Designing a minibinder for a fungal Kp4 domain protein

Our starting design is an 80-residue minibinder that lays its strands against its target, a fungal killer toxin Kp4 domain-containing protein.

Target: MHFTTLIASAVLALGVSAEGINCHGSSNCANAGFKLTGLLRTAQDLNDNKWYYNGQHIACWQALDKTGFCAFLQNTGGLPGKDIKKLLQELVNHGCAKCGSVPAFYPSDNDIKSHGMLTVNYVSKTNCNGLC

Starting design: SKEKKEIEKKWNNFVKKAKKLKGKSDKEIEKEAEKILEKEFPDYDARLSIYFKGGTVTYILAVFDKDGKHIAEGYAELPN

Modelled complex:
């Protein structure tokens, strides 16, 4: 038995870095106009020291009808703007083009039950209490 | 509140239906879970996050009102 190709297959099966980040969202996330990289660019204007809490629309891409795509926290104790920027960058680095979720303490502690997550998803009414 | 109790009932129905997705591929689970969500929450702005981790699937619900205010959340971790 002399095949070395199994080593490469086992390494690919260990793509565990995908655990903790997903690119899932609403069917509306297929929207051709929205890009996560654009939201990340908008989010660079967040105040690093301002705190955001669960359900707040932190940064949004807003369409004319006020629907759109927002970043918001779920099941967290809150996070400051500098951490929001970092987590949005992690979503982009993972390869999410539109929507997705990243654990709030990614990558050091991916337990979303304990620490929650940052989510980017479609919303029927953008609430630009943060940035648009 | 009455609205929160209605959302909780719909979430329980979602979870019951989502248990039937056990053993499907991740992509099929995502697709079917979104269909269930749309059927259970036709009059709400309800959003679903889905996590796959070693033999479990976790569903997280966010519900917003007509003004974009977060009014409810749900959490369910199911065997896959």
């Amino acid at each position: 038995m002399h095949f070395t190709t199994l080593i490469a297959s086992a390494v690919l099966a260990l793509g565990v870095s995908a655990e903790g980040i997903n690119c899932h969202g609403s069917s509306n996330c297929a929207n051709a106009g929205f890009k996560l990289t654009g939201l990340l660019r908008t989010a660079q204007d967040l105040n690093d020291n301002k705190w955001y809490y669960n359900g707040q629309h932190i940064a949004c891409w807003q369409a004319l009808d006020k629907t759109g795509f927002c970043a918001f926290l779920q099941n967290t104790g809150g996070l400051p703007g500098k951490d929001i920027k970092k987590l949005l960058q992690e979503l982009v680095n993972h390869g999410c083009a539109k929507c997705g979720s990243v654990p709030a303490f990614y990558p050091s502690d991916n337990d979303i039950k304990s620490h929650g997550m940052l989510t980017v998803n479609y919303v029927s009414k953008t609430n630009c209490n943060g940035l648009c | 509140s009455k609205e929160k109790k209605e959302i909780e009932k719909k979430w329980n129905n979602f979870v019951k239906k989502a248990k039937k997705l056990k053993g499907k591929s991740d992509k099929e689970i995502e697709k079917e879970a979104e269909k269930i969500l749309e059927k259970e929450f036709p009059d709400y702005d309800a959003r679903l996050s889905i996590y796959f981790k070693g033999g479990t699937v976790t569903y997280i619900l966010a519900v917003f009102d007509k003004d974009g205010k977060h009014i409810a959340e749900g959490y369910a971790e199911l065997p896959n």

The binder's first strand supplies hydrogen bonds through Arg47, Ser49, Ile50 and Tyr51. Its second sets Ile60, Ala62 and Phe64 against a surface that includes target Phe72, Gln74 and Met117. Around these, the binder's second helix meets target His24, and a loop reaches target Ser124. All structures and binding effects here are computed, not measured, and may be mistaken. Each variant is made from, and compared with, the best design so far, called the parent.

1. If the binder carries Ile60Asp, does it bind more strongly? No, predicted binding weakens greatly. Ile60, on the second strand, rests against target Gln74 and Met117, whereas aspartate only grazes Gln74. Binder Ser49 also loses its hydrogen bonds to target Gln74 and Thr119, and binder Arg47 its bond to target Ser26. Burying a charge here is probably costly.

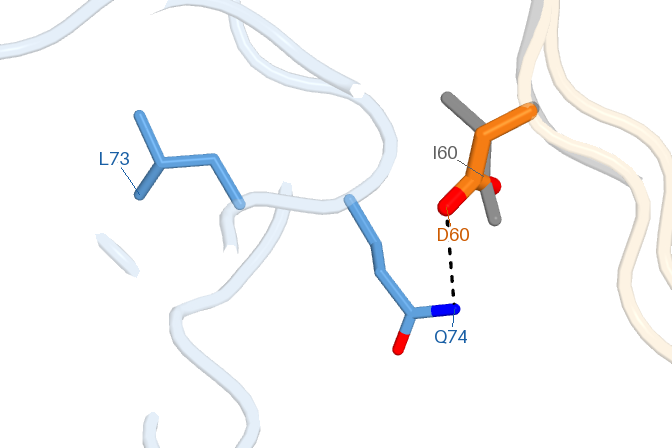
Ile60Asp near target Leu73 and Gln74, with the old binder overlaid on the new pose (old side chain gray, new orange, target residues blue). Only one of the repeated predictions is pictured each time, with dashes for its possible hydrogen bonds; some don't hold up in repeat predictions, and the text doesn't count them.

2. Does binding survive Phe64Ile intact? No, it is predicted to weaken sharply. Phe64, also on the second strand, lies against target Gly55 and Phe72, and with isoleucine the binder cannot be placed reliably. Hydrophobicity alone seems a poor substitute for a flat aromatic ring.

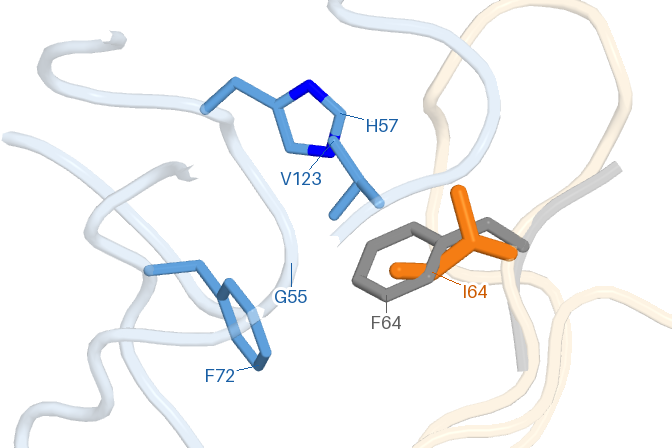
Phe64Ile, overlaid on the parent's pose, near target Gly55, His57, Phe72 and Val123.

3. Is His70Asn an improvement or a regression? A predicted improvement, and this variant becomes the parent. Asparagine keeps this loop's contact with target Gly55, while binder Phe64 now reaches target Val123 as well. The smaller side chain may let that ring settle more closely.

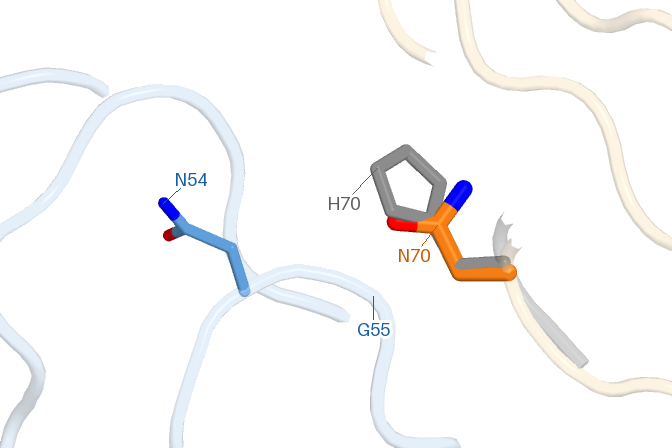
His70Asn beside target Asn54 and Gly55.

4. What do Asp45Asn and Glu77Tyr together do to the interaction? They are predicted to loosen it greatly, leaving no dependable pose. Asp45, in a loop, touches target Val123 and hydrogen-bonds to the side chain and backbone of target Ser124. Glu77, on the third strand, only brushes target Lys113. Losing the charged acceptor at 45 is the likelier cause, but the pair does not isolate it.

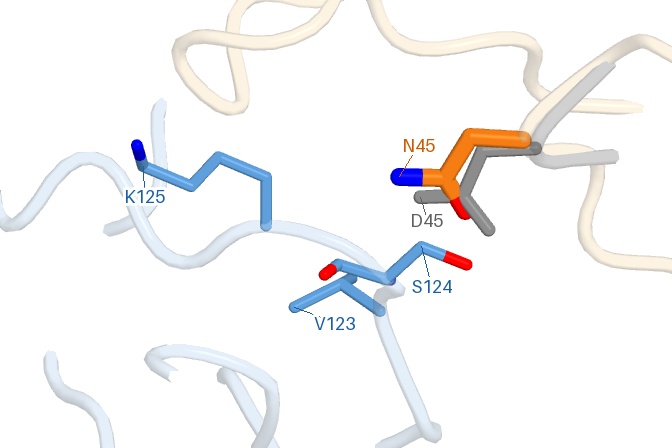
Asp45Asn, overlaid on the parent's pose, near target Val123, Ser124 and Lys125.

5. Is Glu30Leu with Glu34Tyr affinity-enhancing, affinity-reducing or neutral? Strongly affinity-reducing, by prediction. Both glutamates extend from the second helix to target His24, and Glu34 hydrogen-bonds to it. The variant's placement is uncertain. Acidic side chains plausibly suit this histidine better, though we cannot divide the blame.

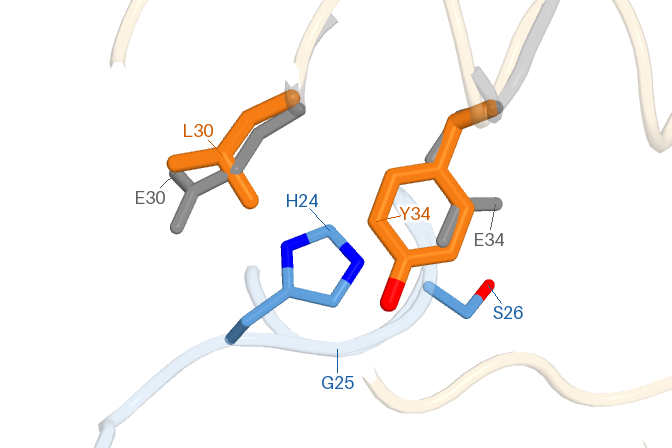
Glu30Leu and Glu34Tyr, overlaid on the parent's pose, near target His24, Gly25 and Ser26.

6. Does Tyr51Gln favour or disfavour binding? Neither, as modelled, so the parent keeps tyrosine. This first-strand residue contacts target Gly20, Ser101, Pro103, Ile112 and Met117, and hydrogen-bonds to the backbone of Ser101 and Val102. Glutamine touches only Gly20 and Ile112, but bonds to the Gly20 backbone. That bond, and gains such as one from binder Glu30 to target Asn22, may offset the lost ring.

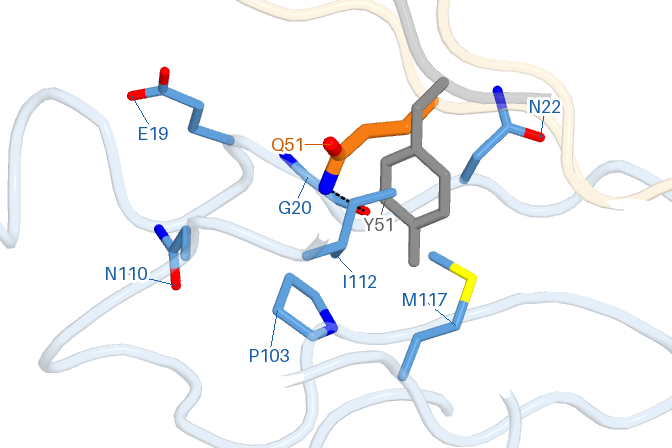
Tyr51Gln among target Gly20, Pro103, Ile112 and Met117.

7. Would Phe64Glu strengthen binding? No, expected binding is far weaker. The parent's ring sits among target Gly55, His57, Phe72 and Val123, and with glutamate no convincing complex emerges. A carboxylate probably gains too little on this largely nonpolar patch to repay shedding its water.

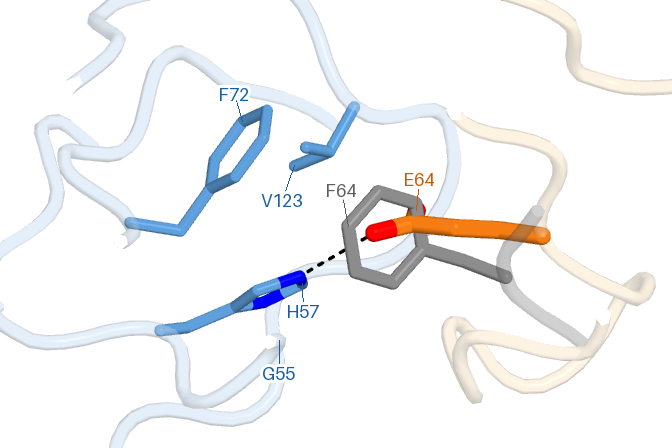
Phe64Glu beside target Gly55, His57, Phe72 and Val123.

8. Does binding withstand Ile50Leu with Lys66Val? No, it weakens greatly in the prediction. On the first strand, leucine keeps the backbone hydrogen bond to target Asn22 and the contact with target His24, while loop position 66 still only skims target Lys125. Elsewhere, binder Arg47 and Tyr51 trade bonds to target Ser26 and Ser101 for bonds to target Ser124 and Asn110. These exchanges do not readily explain so large a loss.

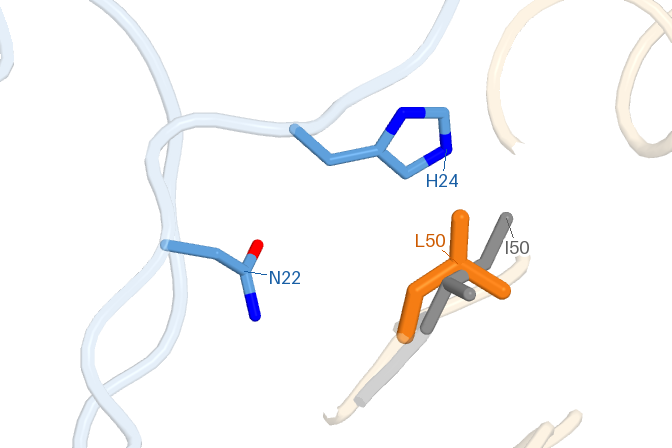
Ile50Leu beside target Asn22 and His24.

9. Is Arg47Glu with Lys69Arg a step forward or back? A long step back in predicted binding, with no trustworthy pose. Arg47 lies along target Asn121 and Tyr122, hydrogen-bonding to the Tyr122 backbone and to target Ser26. Lys69, in a loop, hardly reaches target Asn127. Suspicion falls on replacing a long, positive donor with a shorter, negative acceptor, although either mutation could contribute.

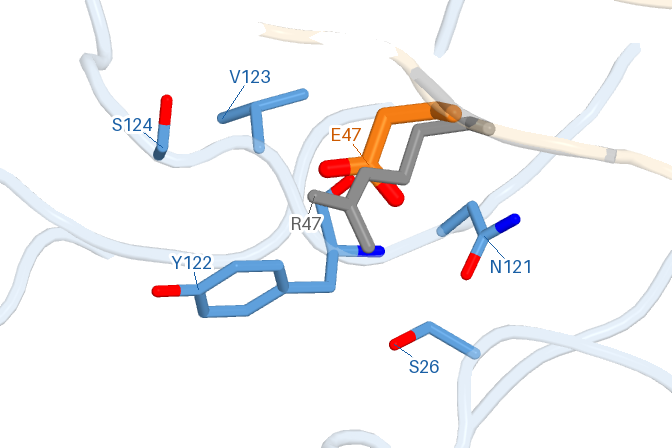
Arg47Glu near target Ser26, Asn121 and Tyr122.

10. How do Arg47Tyr and Glu73Gln affect the interaction? They loosen it severely, as computed, and the binder's position becomes unclear. Glu73, on the third strand, has only a glancing contact with target Asn54. A rigid tyrosine may be unable to reproduce arginine's bonds to target Ser26 and Tyr122, but again Arg47 is not changed alone.

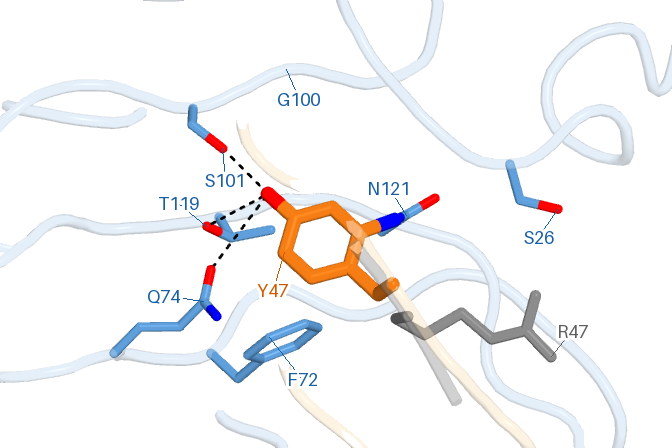
Arg47Tyr near target Ser26, Phe72, Thr119 and Asn121.

11. Does Glu38Asp with Phe64Gln enhance affinity, reduce it or leave it alone? It greatly reduces predicted affinity. Glu38, on the second helix, scarcely meets target Ser27, whereas Phe64 covers the patch around target Phe72. The variant has no reliable pose to inspect, but the single mutations at 64 suggest that losing the ring could suffice.

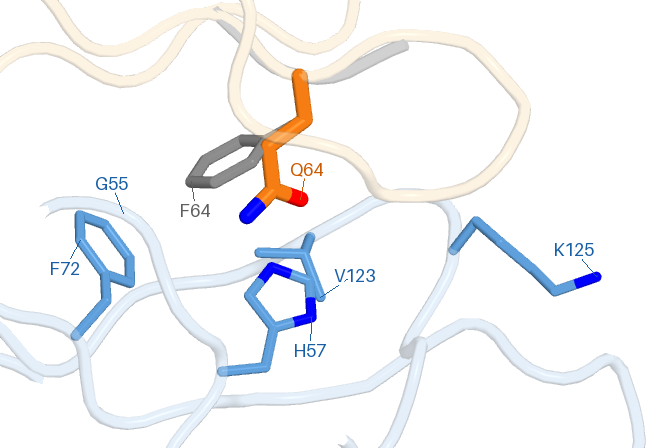
Phe64Gln, overlaid on the parent's pose, near target Gly55, His57, Phe72 and Val123.

12. Is Asp45Tyr favourable or unfavourable for binding? Highly unfavourable, the prediction says. Aspartate holds its loop against target Val123 and Ser124, and with tyrosine the complex is poorly defined. The site probably prefers a compact, charged acceptor for the serine's hydrogen bonds, which would also fit the variant containing Asp45Asn.

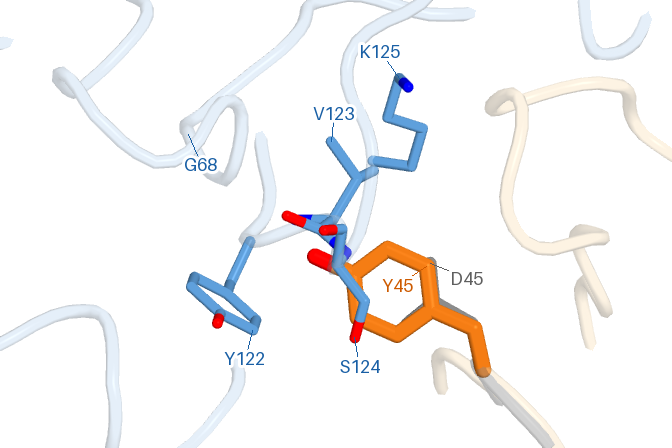
Asp45Tyr, overlaid on the parent's pose, near target Val123, Ser124 and Lys125.

13. With Ile50Ser, does the binder hold on more tightly? No, its modelled hold is much weaker. The backbone hydrogen bond to target Asn22 remains, but serine does not reach target His24, and binder Glu34 loses its bond and packing there too. Isoleucine may help seat the histidine against the helix, and the earlier leucine variant hints that exact shape also matters.

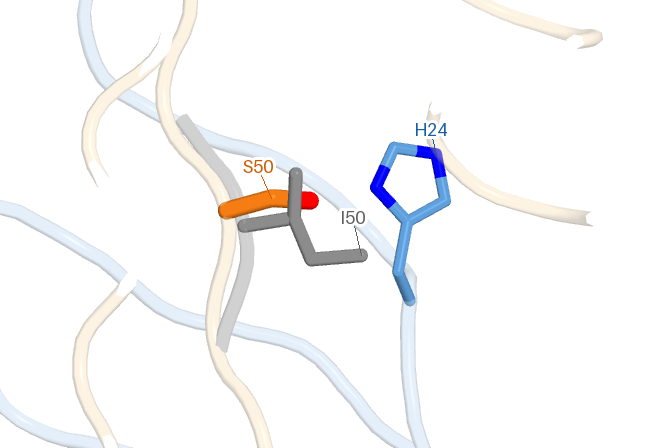
Ile50Ser beside target His24.

14. Does binding come through Ala62Leu unharmed? No, it is predicted to fall steeply. Alanine, on the second strand, touches target Phe72. Leucine reaches target Gln74 too, but the binder shifts, and its Tyr51 loses a hydrogen bond to the target's Ser101 backbone. Leucine seems too long for the space.

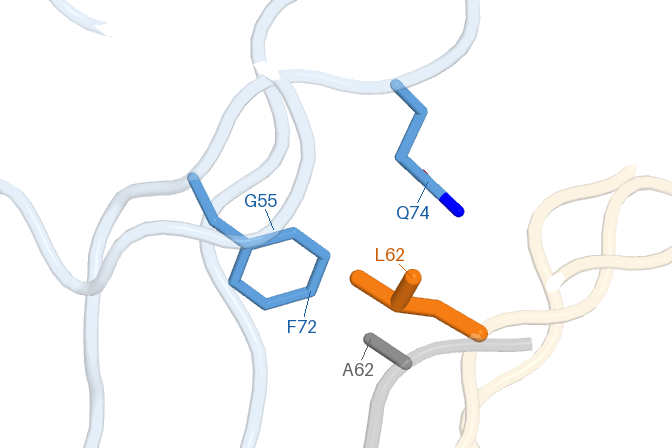
Ala62Leu beside target Gly55, Phe72 and Gln74.

15. Does Leu61Lys with Asp67Asn improve on the parent or fall behind it? It falls far behind in computed binding, with no credible pose. Leu61, on the second strand, only grazes target Gln74, as loop residue Asp67 does target Lys125 and Asn127, so the contacts offer little explanation. Because strand side chains alternate, Leu61 may face the binder's own core, where lysine could disturb the fold.

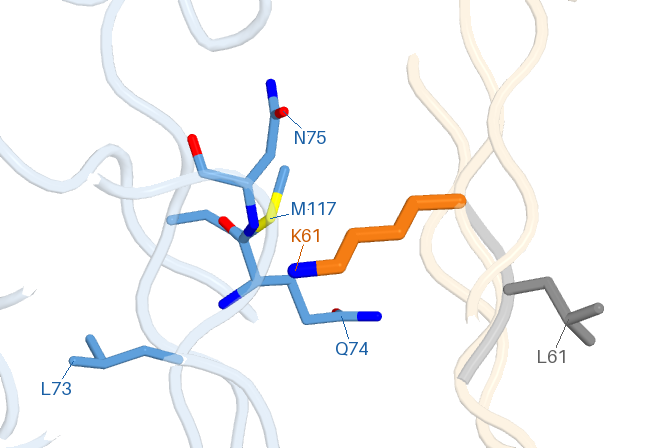
Leu61Lys, overlaid on the parent's pose, near target Gln74, Asn75 and Met117.

16. What does Tyr51Leu do to the interaction? It loosens the modelled interaction. Like glutamine, leucine touches target Gly20 and Ile112, but its side chain cannot hydrogen-bond. The binder shifts, losing contacts from its Ser49, Thr58 and Phe64 to target Thr119, Ile112 and His57, respectively. A bond to the target backbone, which tyrosine and glutamine both supply, appears to matter here.

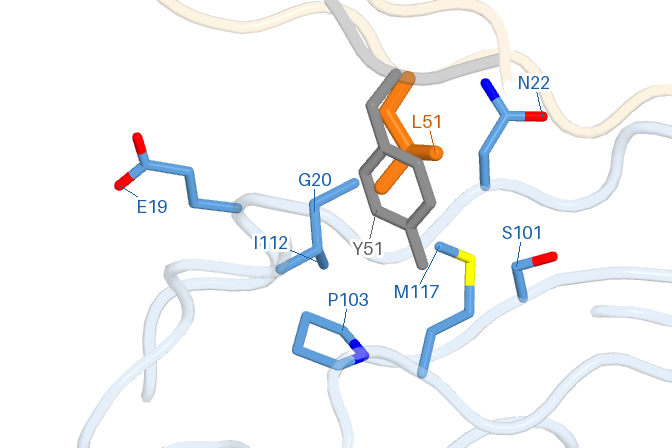
Tyr51Leu among target Gly20, Ser101, Ile112 and Met117.

17. How should we classify Ala62Val with Asp67His? As affinity-enhancing in the prediction, and both mutations pass into the parent. Valine keeps the contact with target Phe72, while histidine lightly brushes target Thr126 in addition to Lys125 and Asn127. Binder Tyr51 gains a hydrogen bond to target Ser101 as binder Ser49 loses one. Valine may fill a space that leucine overfills, but neither mutation can claim the gain alone.

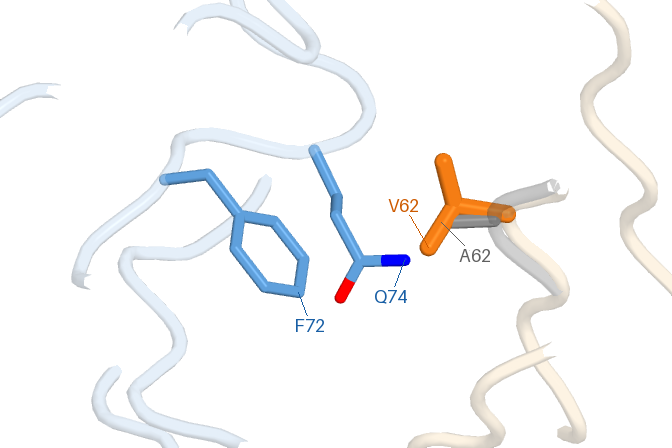
Ala62Val beside target Phe72 and Gln74.

18. Does Phe64Tyr work for or against binding? Strongly against it, by prediction. Phenylalanine fits among target Gly55, His57, Phe72 and Val123, and merely adding a hydroxyl leaves the binder's placement in doubt. The site may lack room or a polar partner for that group, so aromatic character alone seems insufficient.

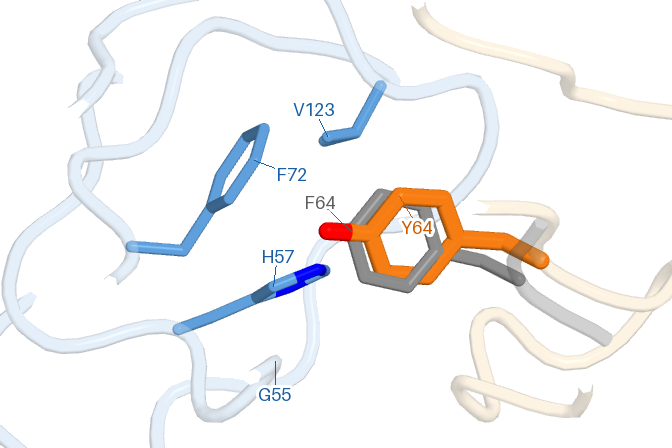
Phe64Tyr, overlaid on the parent's pose, near target Gly55, His57, Phe72 and Val123.

19. If the binder carries Glu34Val, does binding get stronger? No, it is expected to become much weaker. Valine gives up the hydrogen bond and packing with target His24 and only skims target Gly25 and Ser27. New bonds from binder Glu38 to target Ser27 apparently cannot compensate. Together with the earlier variant containing Glu34Tyr, this suggests that the histidine prefers an acidic partner.

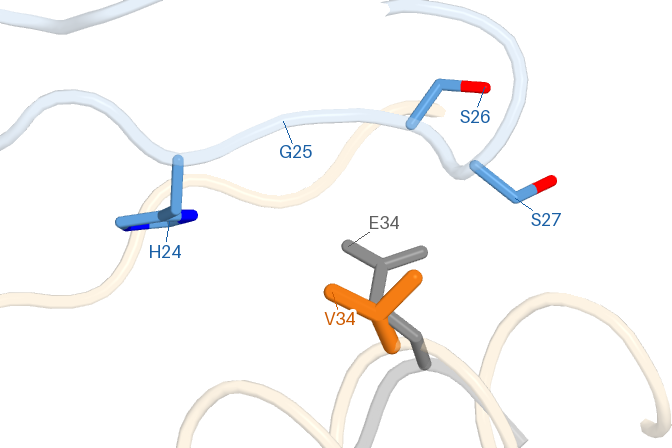
Glu34Val near target His24, Gly25, Ser26 and Ser27.

The best design overall carries Ala62Val, Asp67His and His70Asn. It is predicted to bind far better than the starting design, and its interface is modelled with confidence.

Final design: SKEKKEIEKKWNNFVKKAKKLKGKSDKEIEKEAEKILEKEFPDYDARLSIYFKGGTVTYILVVFDKHGKNIAEGYAELPN

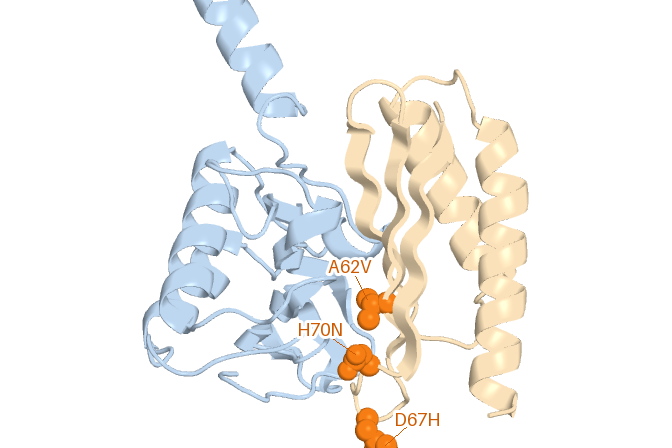
The final complex, with the target pale blue, the binder pale orange and the Ala62Val, Asp67His and His70Asn side chains as orange spheres.

So what does this target want from a binder? The predictions favour closely fitted nonpolar side chains on the second strand: isoleucine at 60 against target Gln74 and Met117, a small residue at 62 against target Phe72, and specifically phenylalanine at 64. Nearby they favour asparagine at 70, and valine at 62 when paired with histidine at 67.

Around that centre, they favour binder Glu34 and Ile50 at target His24, a compact acid at 45 for target Ser124, and a side chain at 51 that can hydrogen-bond to the target backbone. Binder Arg47 also looks worth keeping, though that evidence comes only from paired mutations. They discourage acids at 60 or 64, leucine's bulk at 62, a small polar residue at 50, and the assumption that a similar side chain is a safe replacement.